# Reading swaps in a nanobody against an HxlR family regulator

The target is an HxlR family transcriptional regulator from Negativicutes: MIHFDGKTYDCPFDCFLAVLKGKWRTDLLLALSAHPCHFRELQRTLPGISAKVLTENLRILERNHLMERREQDVPSGMVEYRLSPEGKQLVQVMEQINQWVERCLG

The starting binder is a 115-residue nanobody: QVQLVESGGGLVQAGGSLRLSCAASGFTISPFGMAWYRQAPGKEREWVAAITSLGYYTKYADSVKGRFTISRDNAKNTVYLQMNSLKPEDTAVYYCYVNSDYDYWGQGTQVTVSA

Structure prediction before any mutation:
Amino acid sequence: MIHFDGKTYDCPFDCFLAVLKGKWRTDLLLALSAHPCHFRELQRTLPGISAKVLTENLRILERNHLMERREQDVPSGMVEYRLSPEGKQLVQVMEQINQWVERCLG
Amino acid sequence: QVQLVESGGGLVQAGGSLRLSCAASGFTISPFGMAWYRQAPGKEREWVAAITSLGYYTKYADSVKGRFTISRDNAKNTVYLQMNSLKPEDTAVYYCYVNSDYDYWGQGTQVTVSA
Repeated sequence: MIHFDGKTYDCPFDCFLAVLKGKWRTDLLLALSAHPCHFRELQRTLPGISAKVLTENLRILERNHLMERREQDVPSGMVEYRLSPEGKQLVQVMEQINQWVERCLG
Repeated sequence: QVQLVESGGGLVQAGGSLRLSCAASGFTISPFGMAWYRQAPGKEREWVAAITSLGYYTKYADSVKGRFTISRDNAKNTVYLQMNSLKPEDTAVYYCYVNSDYDYWGQGTQVTVSA
């Protein structure tokens, strides 16, 4: 049995699709795979996302071990968000899918 | 053994162009996102541009959009930054960064833009 965000999946590919589900999830993962980001930087990168929705997406990624948060700038209290090793591997798969789609369907 | 070496920096007049290169050795960059950062004297290091492992996604700091272009050639194990319409504000040491599990940084290359 495979578990993601409070749900259980029999099929690994159905779980993979659930991980990527949502308007912002794939763009958020891509932004974080390029380099670590602060919260406001992510908001600028994802035009139209509310702070509440961004927070919810980051919380989902963190709870499921795809993203890590670091408190780097002690005086300002700024938080850095970065993909975990597992999250980086997920994006590598996503980019291979992009490559296949462009080659075969583009 | 693991090494990132930036090159292509130098002195250039405002409005000019430079092309920075970052060659990696001791590891393969293809699975990793890559970025350029810069640090001006007396300032904090700031992000400039980034590119994902296969290059399908790029992004830029607002201060350089339309003027700088990041690219990569995974076969040559190299990432590039084409810098056009350079301004004195672009004067900095430019660092190559690999978004891997170990956060590899290059040694930096100086870019100086005179008025």

The target site spans helical residues from D27 to S33, a loop from A34 to C37, strand residue R82 and a helical face from K88 to E102. Numbering is sequential along each chain, not by an antibody scheme.

All structures and binding effects here are inferred by computation, not observed. Each trial swaps binder residues in the reference, the best design so far, and is compared with it.

## Trial 1: L54R

Q: L54 in CDR2 rests against target E95 and Q99, and its backbone hydrogen-bonds to E95. Does L54R reduce predicted affinity?

A: Yes, affinity seems to decrease, and the swap is dropped. No reliable binding pose emerges. Despite the acid nearby, this position may suit a compact nonpolar side chain better than a long, charged one.

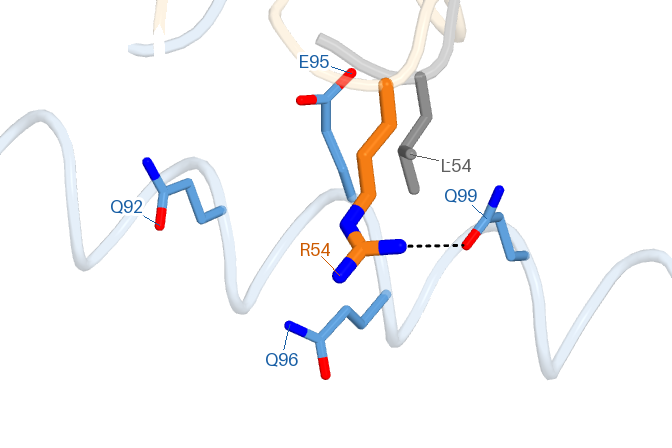
L54R beside target E95, Q96 and Q99, with the old side chain gray, the new one orange and target residues blue. Each close-up shows one of several predicted models, with close polar atoms joined by dashes; the text counts only contacts that most of the models share.

## Trial 2: S53P

Q: S53 in CDR2 hydrogen-bonds to target E95 through both backbone and side chain. Is the binder predicted to be worse than the reference after S53P?

A: No, it is predicted to bind better and becomes the reference. Proline gives up those bonds and only grazes target S33, V91 and E95. Its ring restricts the backbone, which may hold CDR2 in a useful shape.

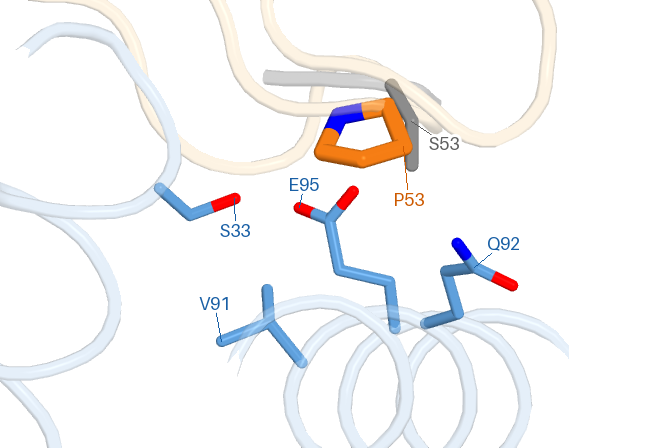
S53P with target S33, V91, Q92 and E95.

## Trial 3: G33K, P53A and D103E

Q: G33 in CDR1 grazes target S33 and A34, P53 lies lightly against the site, and D103 in CDR3 forms a salt bridge with target R82. Do G33K, P53A and D103E together favour or disfavour modelled binding?

A: They strongly disfavour it and are dropped. The complex has no dependable pose. Lysine may not fit where glycine sat, but no single swap can be blamed.

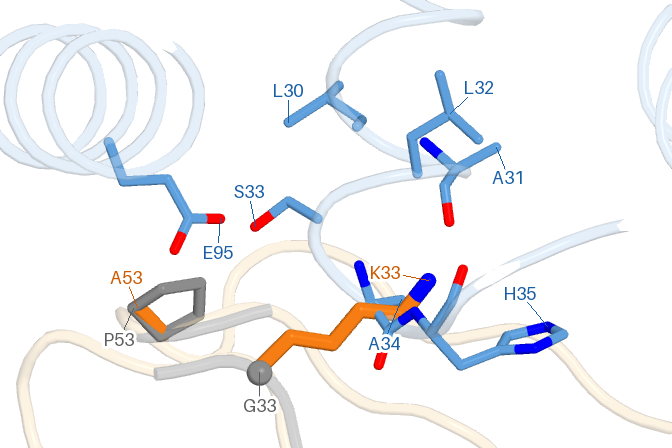
G33K and P53A laid onto the earlier design's pose, near target L30 to H35 and E95.

## Trial 4: Y57K

Q: Y57 in CDR2 lies against target L30 and A31. Is Y57K predicted to be harmful or helpful?

A: Harmful, apparently, so tyrosine stays. Lysine forms a salt bridge with target D27, and binder P31 and P53 gain packing. An exposed charge pair probably cannot repay the loss of a broad ring over a nonpolar patch.

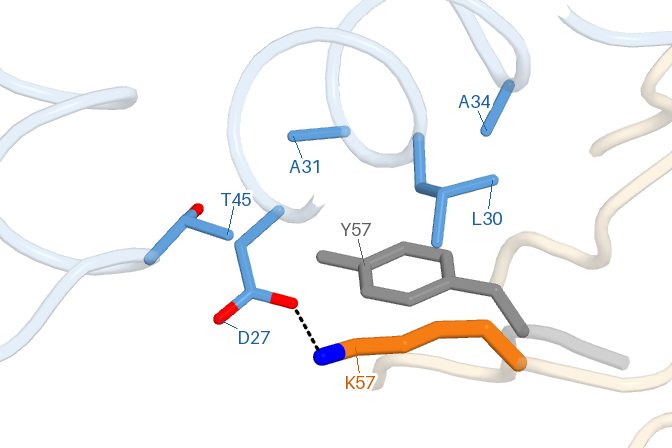
Y57K with target D27, L30, A31 and T45.

## Trial 5: T52D

Q: T52 in CDR2 touches target L30 and hydrogen-bonds to E95. Does T52D reduce predicted affinity?

A: Yes, it seems to fall sharply, and the swap is discarded. No convincing pose is found. Aspartate likely replaces a hydrogen-bond donor with a charge that target E95 repels.

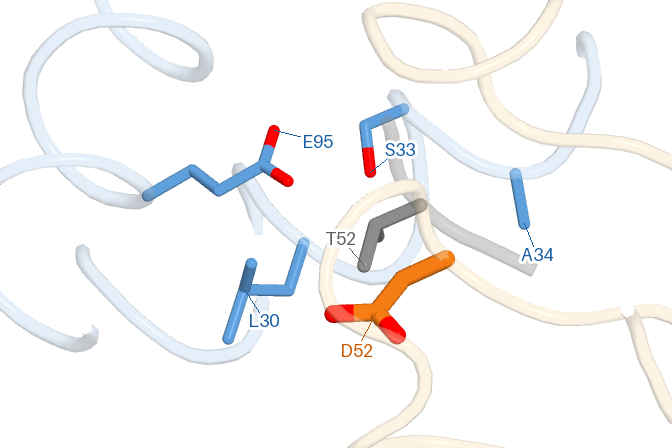
T52D with target L30, S33, A34 and E95.

## Trial 6: Y56Q

Q: Y56 in CDR2 lies along target E95, N98, Q99 and E102, hydrogen-bonding to E102 and, through its backbone, to E95. Does Y56Q make a worse binder in the model?

A: Yes, it is predicted to bind worse, so the reference stands. Glutamine keeps the backbone bond, touches target N98 and Q99 and bonds to N98, but loses E102. It probably lacks tyrosine's reach and flat surface.

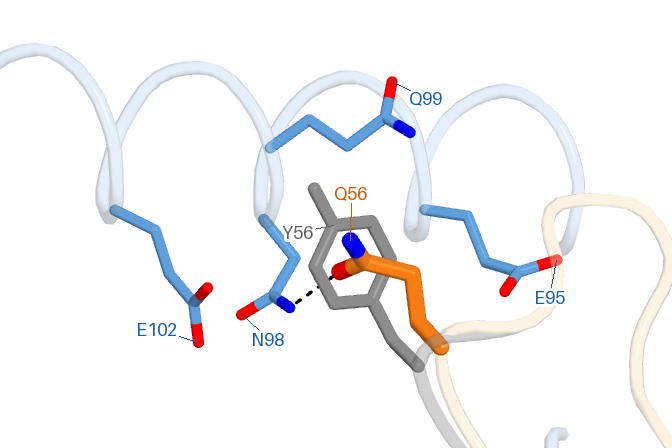
Y56Q with target E95, N98, Q99 and E102.

## Trial 7: L54Q

Q: In the current reference, L54 nestles against target E95 and Q96, its backbone still bonded to E95. Does L54Q favour or disfavour predicted binding?

A: It strongly disfavours it, and leucine stays. Glutamine keeps the E95 contacts but loses Q96, while binder P31 and Y56 lose their bonds to target Q92 and E102. As with arginine, a polar replacement may seat the loop less well.

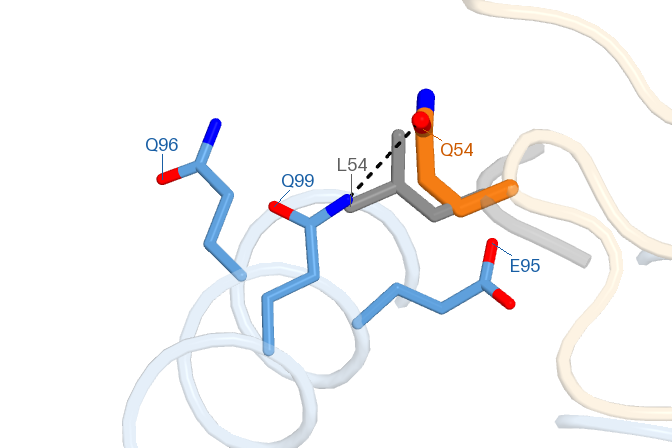
L54Q with target E95, Q96 and Q99.

## Trial 8: T52N, Y57A and Y97D

Q: T52 bonds to target E95 and touches L30, Y57 covers target L30 and A31, and Y97 in CDR3 leans on target P36. Are T52N, Y57A and Y97D expected to harm or help?

A: They appear very harmful and are dropped. The model cannot place the binder with confidence. Losing both aromatic rings plausibly costs packing, though the three effects cannot be separated.

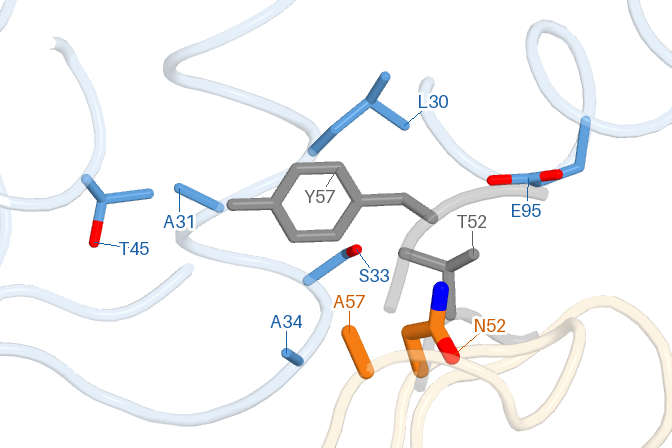
T52N and Y57A near target L30, A31, A34 and E95.

## Trial 9: Y97W

Q: Binder Y97 rests on P36 in the target loop. Does Y97W reduce computed affinity?

A: Yes, affinity seems to decrease, so tyrosine remains. Tryptophan touches target H35 as well as P36. The added contact does not explain the loss, though the larger ring may fit awkwardly.

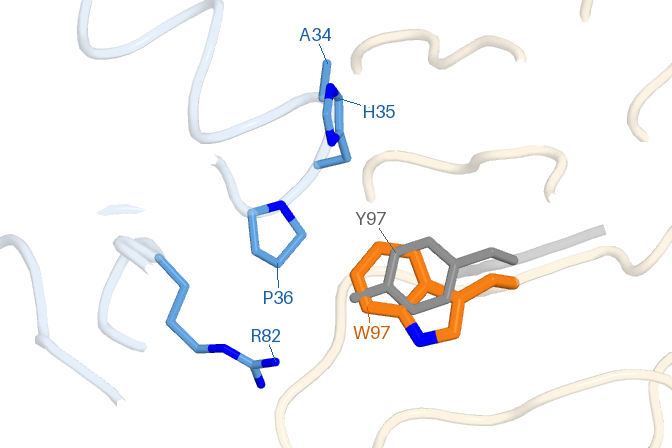
Y97W with target A34, H35, P36 and R82.

## Trial 10: G55F, Y56I and N99K

Q: G55 in CDR2 brushes target E95, and Y56 spans the helix from there to E102. N99 in CDR3 bonds to the backbone of target L32 and S33 and touches H35 and P36. Is the binder predicted to be worse after G55F, Y56I and N99K?

A: Yes, far worse, and none is kept. No trustworthy pose results. A distorted CDR2 turn, the lost ring or lysine near target R82 and K88 could each contribute.

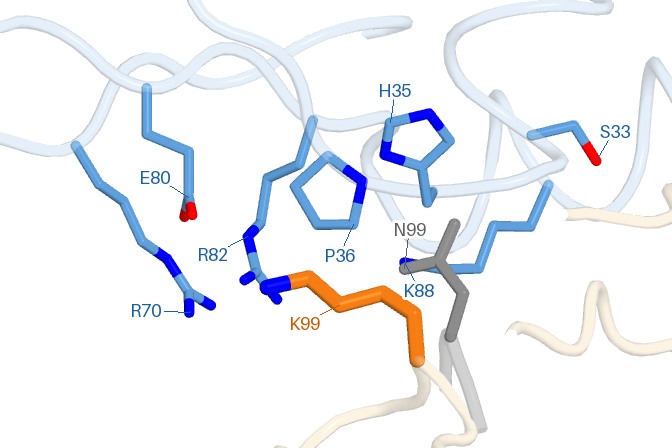
N99K laid onto the earlier design's pose, near target S33, H35, P36, R82 and K88.

## Trial 11: T58I

Q: T58 in CDR2 makes no lasting contact with the target. Does T58I favour or disfavour modelled binding?

A: It favours it, and this design becomes the reference. Isoleucine also stays clear of the target, so contacts do not explain the gain. It might steady the segment carrying binder Y57 and K59.

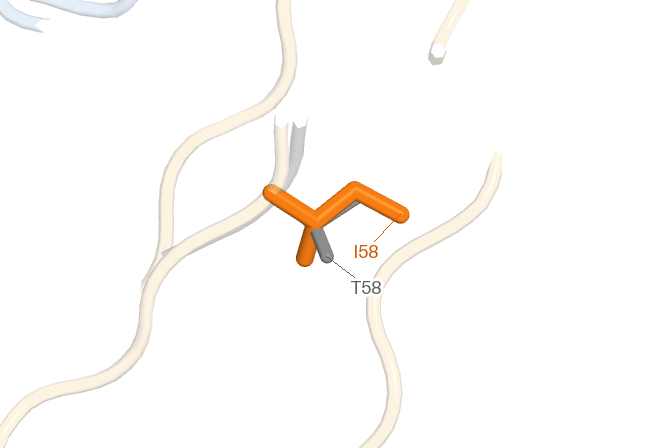
T58I, with no target residue close enough to draw.

## Trial 12: T28S

Q: T28 in CDR1 has no consistent contact with the target. Is T28S predicted to be harmful or helpful?

A: Neither, apparently, and the reference is unchanged. Serine makes no lasting contact either, so removing a methyl group here probably matters little.

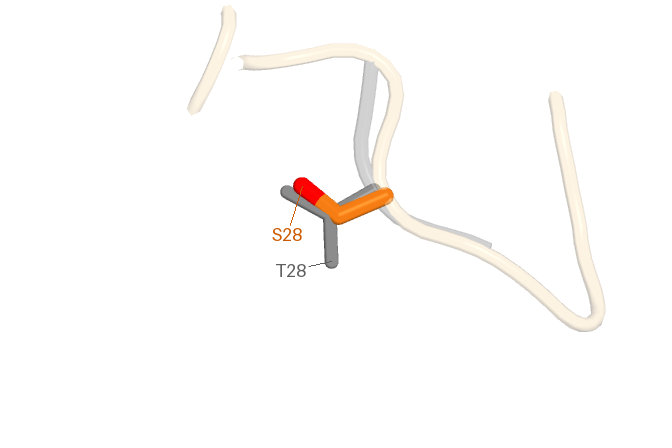
T28S, with no target residue near enough to show.

## Trial 13: N99H

Q: Binder N99 bonds to the backbone of target L32 and S33 and sits against H35 and P36. Does N99H reduce predicted affinity?

A: Yes, it seems to drop steeply, and the swap is rejected. Histidine keeps the L32 bond and touches target S33 to P36, R82 and K88. Other contacts appear, but binder A50 loses target A34 and H35, and T52 loses A34. The bulkier ring may shift the whole interface.

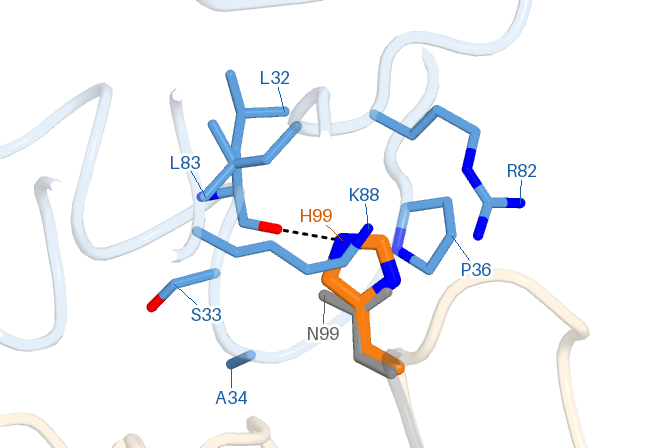
N99H with target L32, S33, P36, R82 and K88.

## Trial 14: Y57L

Q: Binder Y57 now covers target L30, A31 and A34. Does Y57L give a worse predicted binder than the reference?

A: Yes, much worse, so tyrosine stays. Leucine keeps L30 and A31 but misses A34. Binder N99 loses target P36, although P31 and S100 gain contacts. Taken with the lysine trial, this suggests the patch needs a broad ring, not merely a nonpolar group.

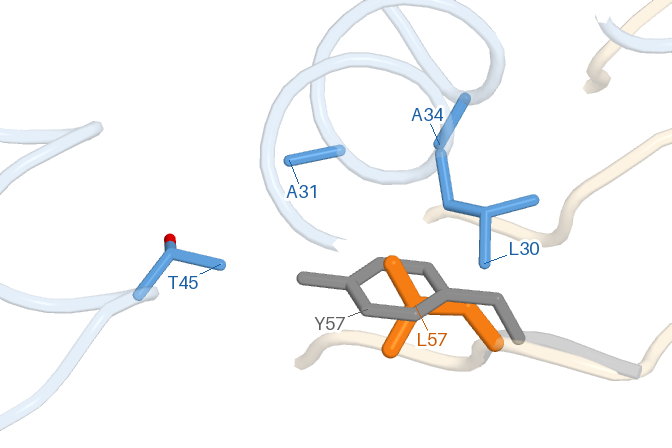
Y57L with target L30, A31, A34 and T45.

## Trial 15: Y56H

Q: Binder Y56 lies along target E95, N98 and Q99, with its hydroxyl bonded to E102. Does Y56H favour or disfavour computed binding?

A: It strongly disfavours it and is dropped. Histidine hydrogen-bonds to target E95 and N98 and still touches Q99. Like glutamine, it misses E102, which suggests that nearer bonds cannot replace tyrosine's full span.

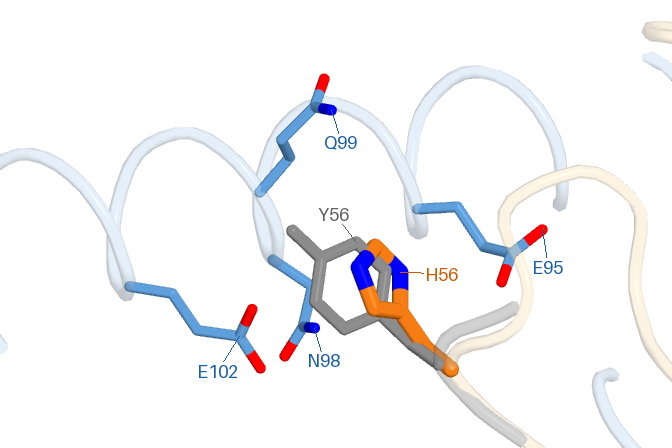
Y56H with target E95, N98, Q99 and E102.

## Trial 16: T28S, F32Y and N99S

Q: T28 and F32 in CDR1 make no lasting target contact, while N99 bonds to the backbone of target L32 and S33 and touches H35 and P36. Are T28S, F32Y and N99S expected to harm or help?

A: They help, apparently, and all three enter the reference. S28 and Y32 stay off the target, while S99 bonds to target K88 through backbone and side chain. Binder T52 and P53 gain packing on target E95, and P53 on V91, as A50 loses A34 and H35 and T52 loses L30. Small serine may allow a closer fit to that helix. T28S alone looked neutral, but F32Y and N99S are never separated.

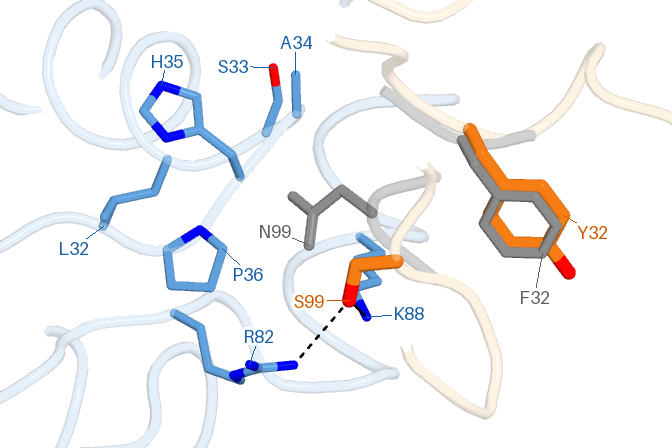
N99S and F32Y, shown with target S33, H35, P36, R82 and K88.

## Trial 17: P31T, T52Y and Y97S

Q: The backbone of P31 in CDR1 bonds to target Q92, T52 bonds to and touches target E95, and Y97 rests on target H35 and P36. Do P31T, T52Y and Y97S reduce predicted affinity?

A: Yes, it seems to fall greatly, and all are discarded. No reliable pose remains. Crowding at binder position 52, a looser CDR1 and the missing ring at 97 are all possible causes.

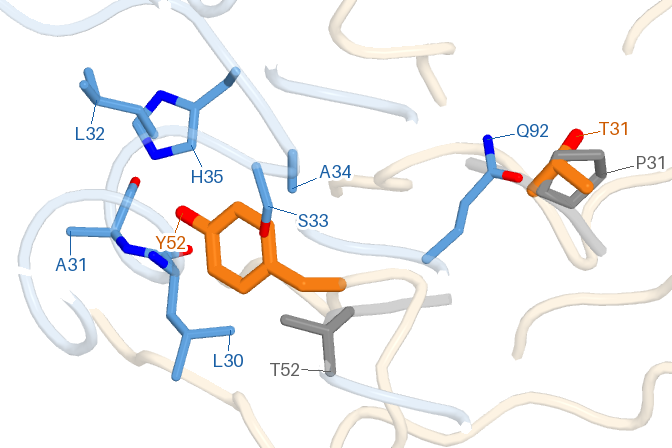
T52Y and P31T laid onto the earlier design's pose, near target L30 to H35 and Q92.

## Trial 18: G33A

Q: Binder G33 lies just within reach of target S33 and A34. Is the binder predicted to be worse after G33A?

A: Yes, it binds worse in the model, so glycine stays. Alanine only grazes target S33. Binder A50 and K59 gain contacts, but W47 loses its bond to target H35, K59 its bond to the A31 backbone, and P53 its packing on V91. Even a methyl group may nudge the partners out of register.

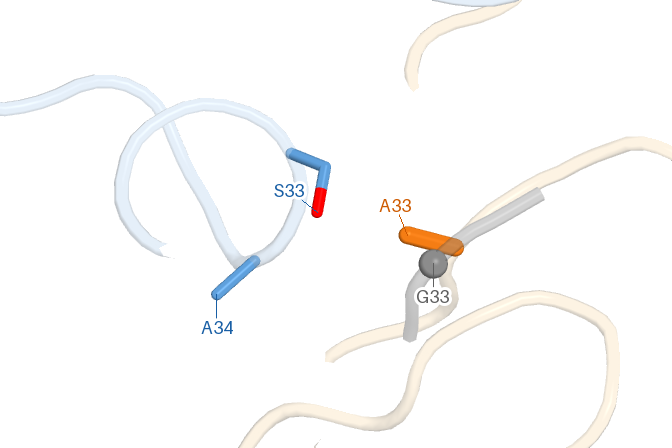
G33A with target S33 and A34.

## Trial 19: Y56R

Q: Binder Y56 stretches across target E95, N98, Q99 and E102 and hydrogen-bonds to E102. Does Y56R favour or disfavour predicted binding?

A: It strongly disfavours it and is dropped. The binder has no convincing pose. Although acids lie nearby, flexible arginine probably cannot reproduce the fit of tyrosine's ring and hydroxyl.

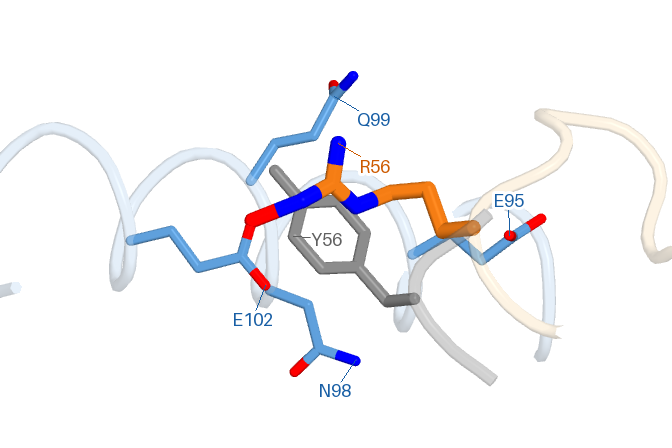
Y56R with target E95, N98, Q99 and E102.

## The final design

The best design comes from trial 16 and carries T28S, F32Y, S53P, T58I and N99S. It is predicted to bind far better than the start, with a confidently modelled interface.

Its sequence is: QVQLVESGGGLVQAGGSLRLSCAASGFSISPYGMAWYRQAPGKEREWVAAITPLGYYIKYADSVKGRFTISRDNAKNTVYLQMNSLKPEDTAVYYCYVSSDYDYWGQGTQVTVSA

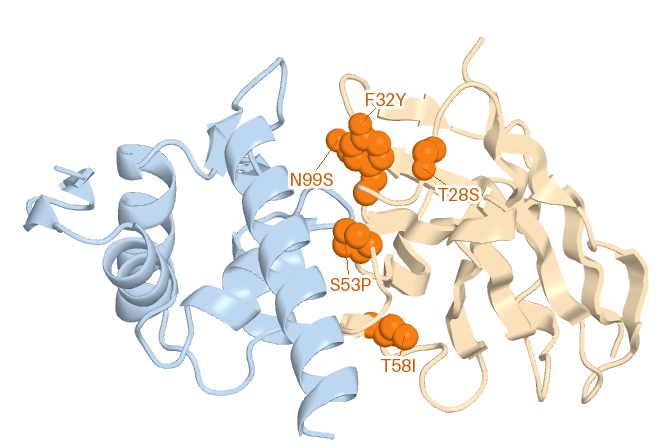
The final complex, with the target pale blue, the binder pale orange and side chains that differ from the start as orange spheres.

## What this target wants from a binder

The predictions favour a CDR2 shaped around target E95. Binder T52 offers it a small hydrogen-bond donor, and the backbones of L54 and G55 bond to it too. Rigid P53 sits against target V91 and E95, and nonpolar L54 lies along the same helix. Tyrosine is preferred at binder 56, where it reaches target E102, and at 57, where it covers target L30 and A31.

Around target H35, the model places binder Y37, W47, K59 and Y97, with tyrosine preferred to tryptophan at 97. Binder S99 and S100 bond to target K88, D103 pairs with target R82, and the P31 backbone bonds to target Q92. Several of these are never tested alone. Away from the contacts, isoleucine is favoured at binder 58.

The predictions argue against an acid at binder 52, polar or charged replacements at 54, added bulk at 33 or 99, and giving up tyrosine at 56 or 57. Here, extra contacts or a matching charge seem to count for less than a snug fit.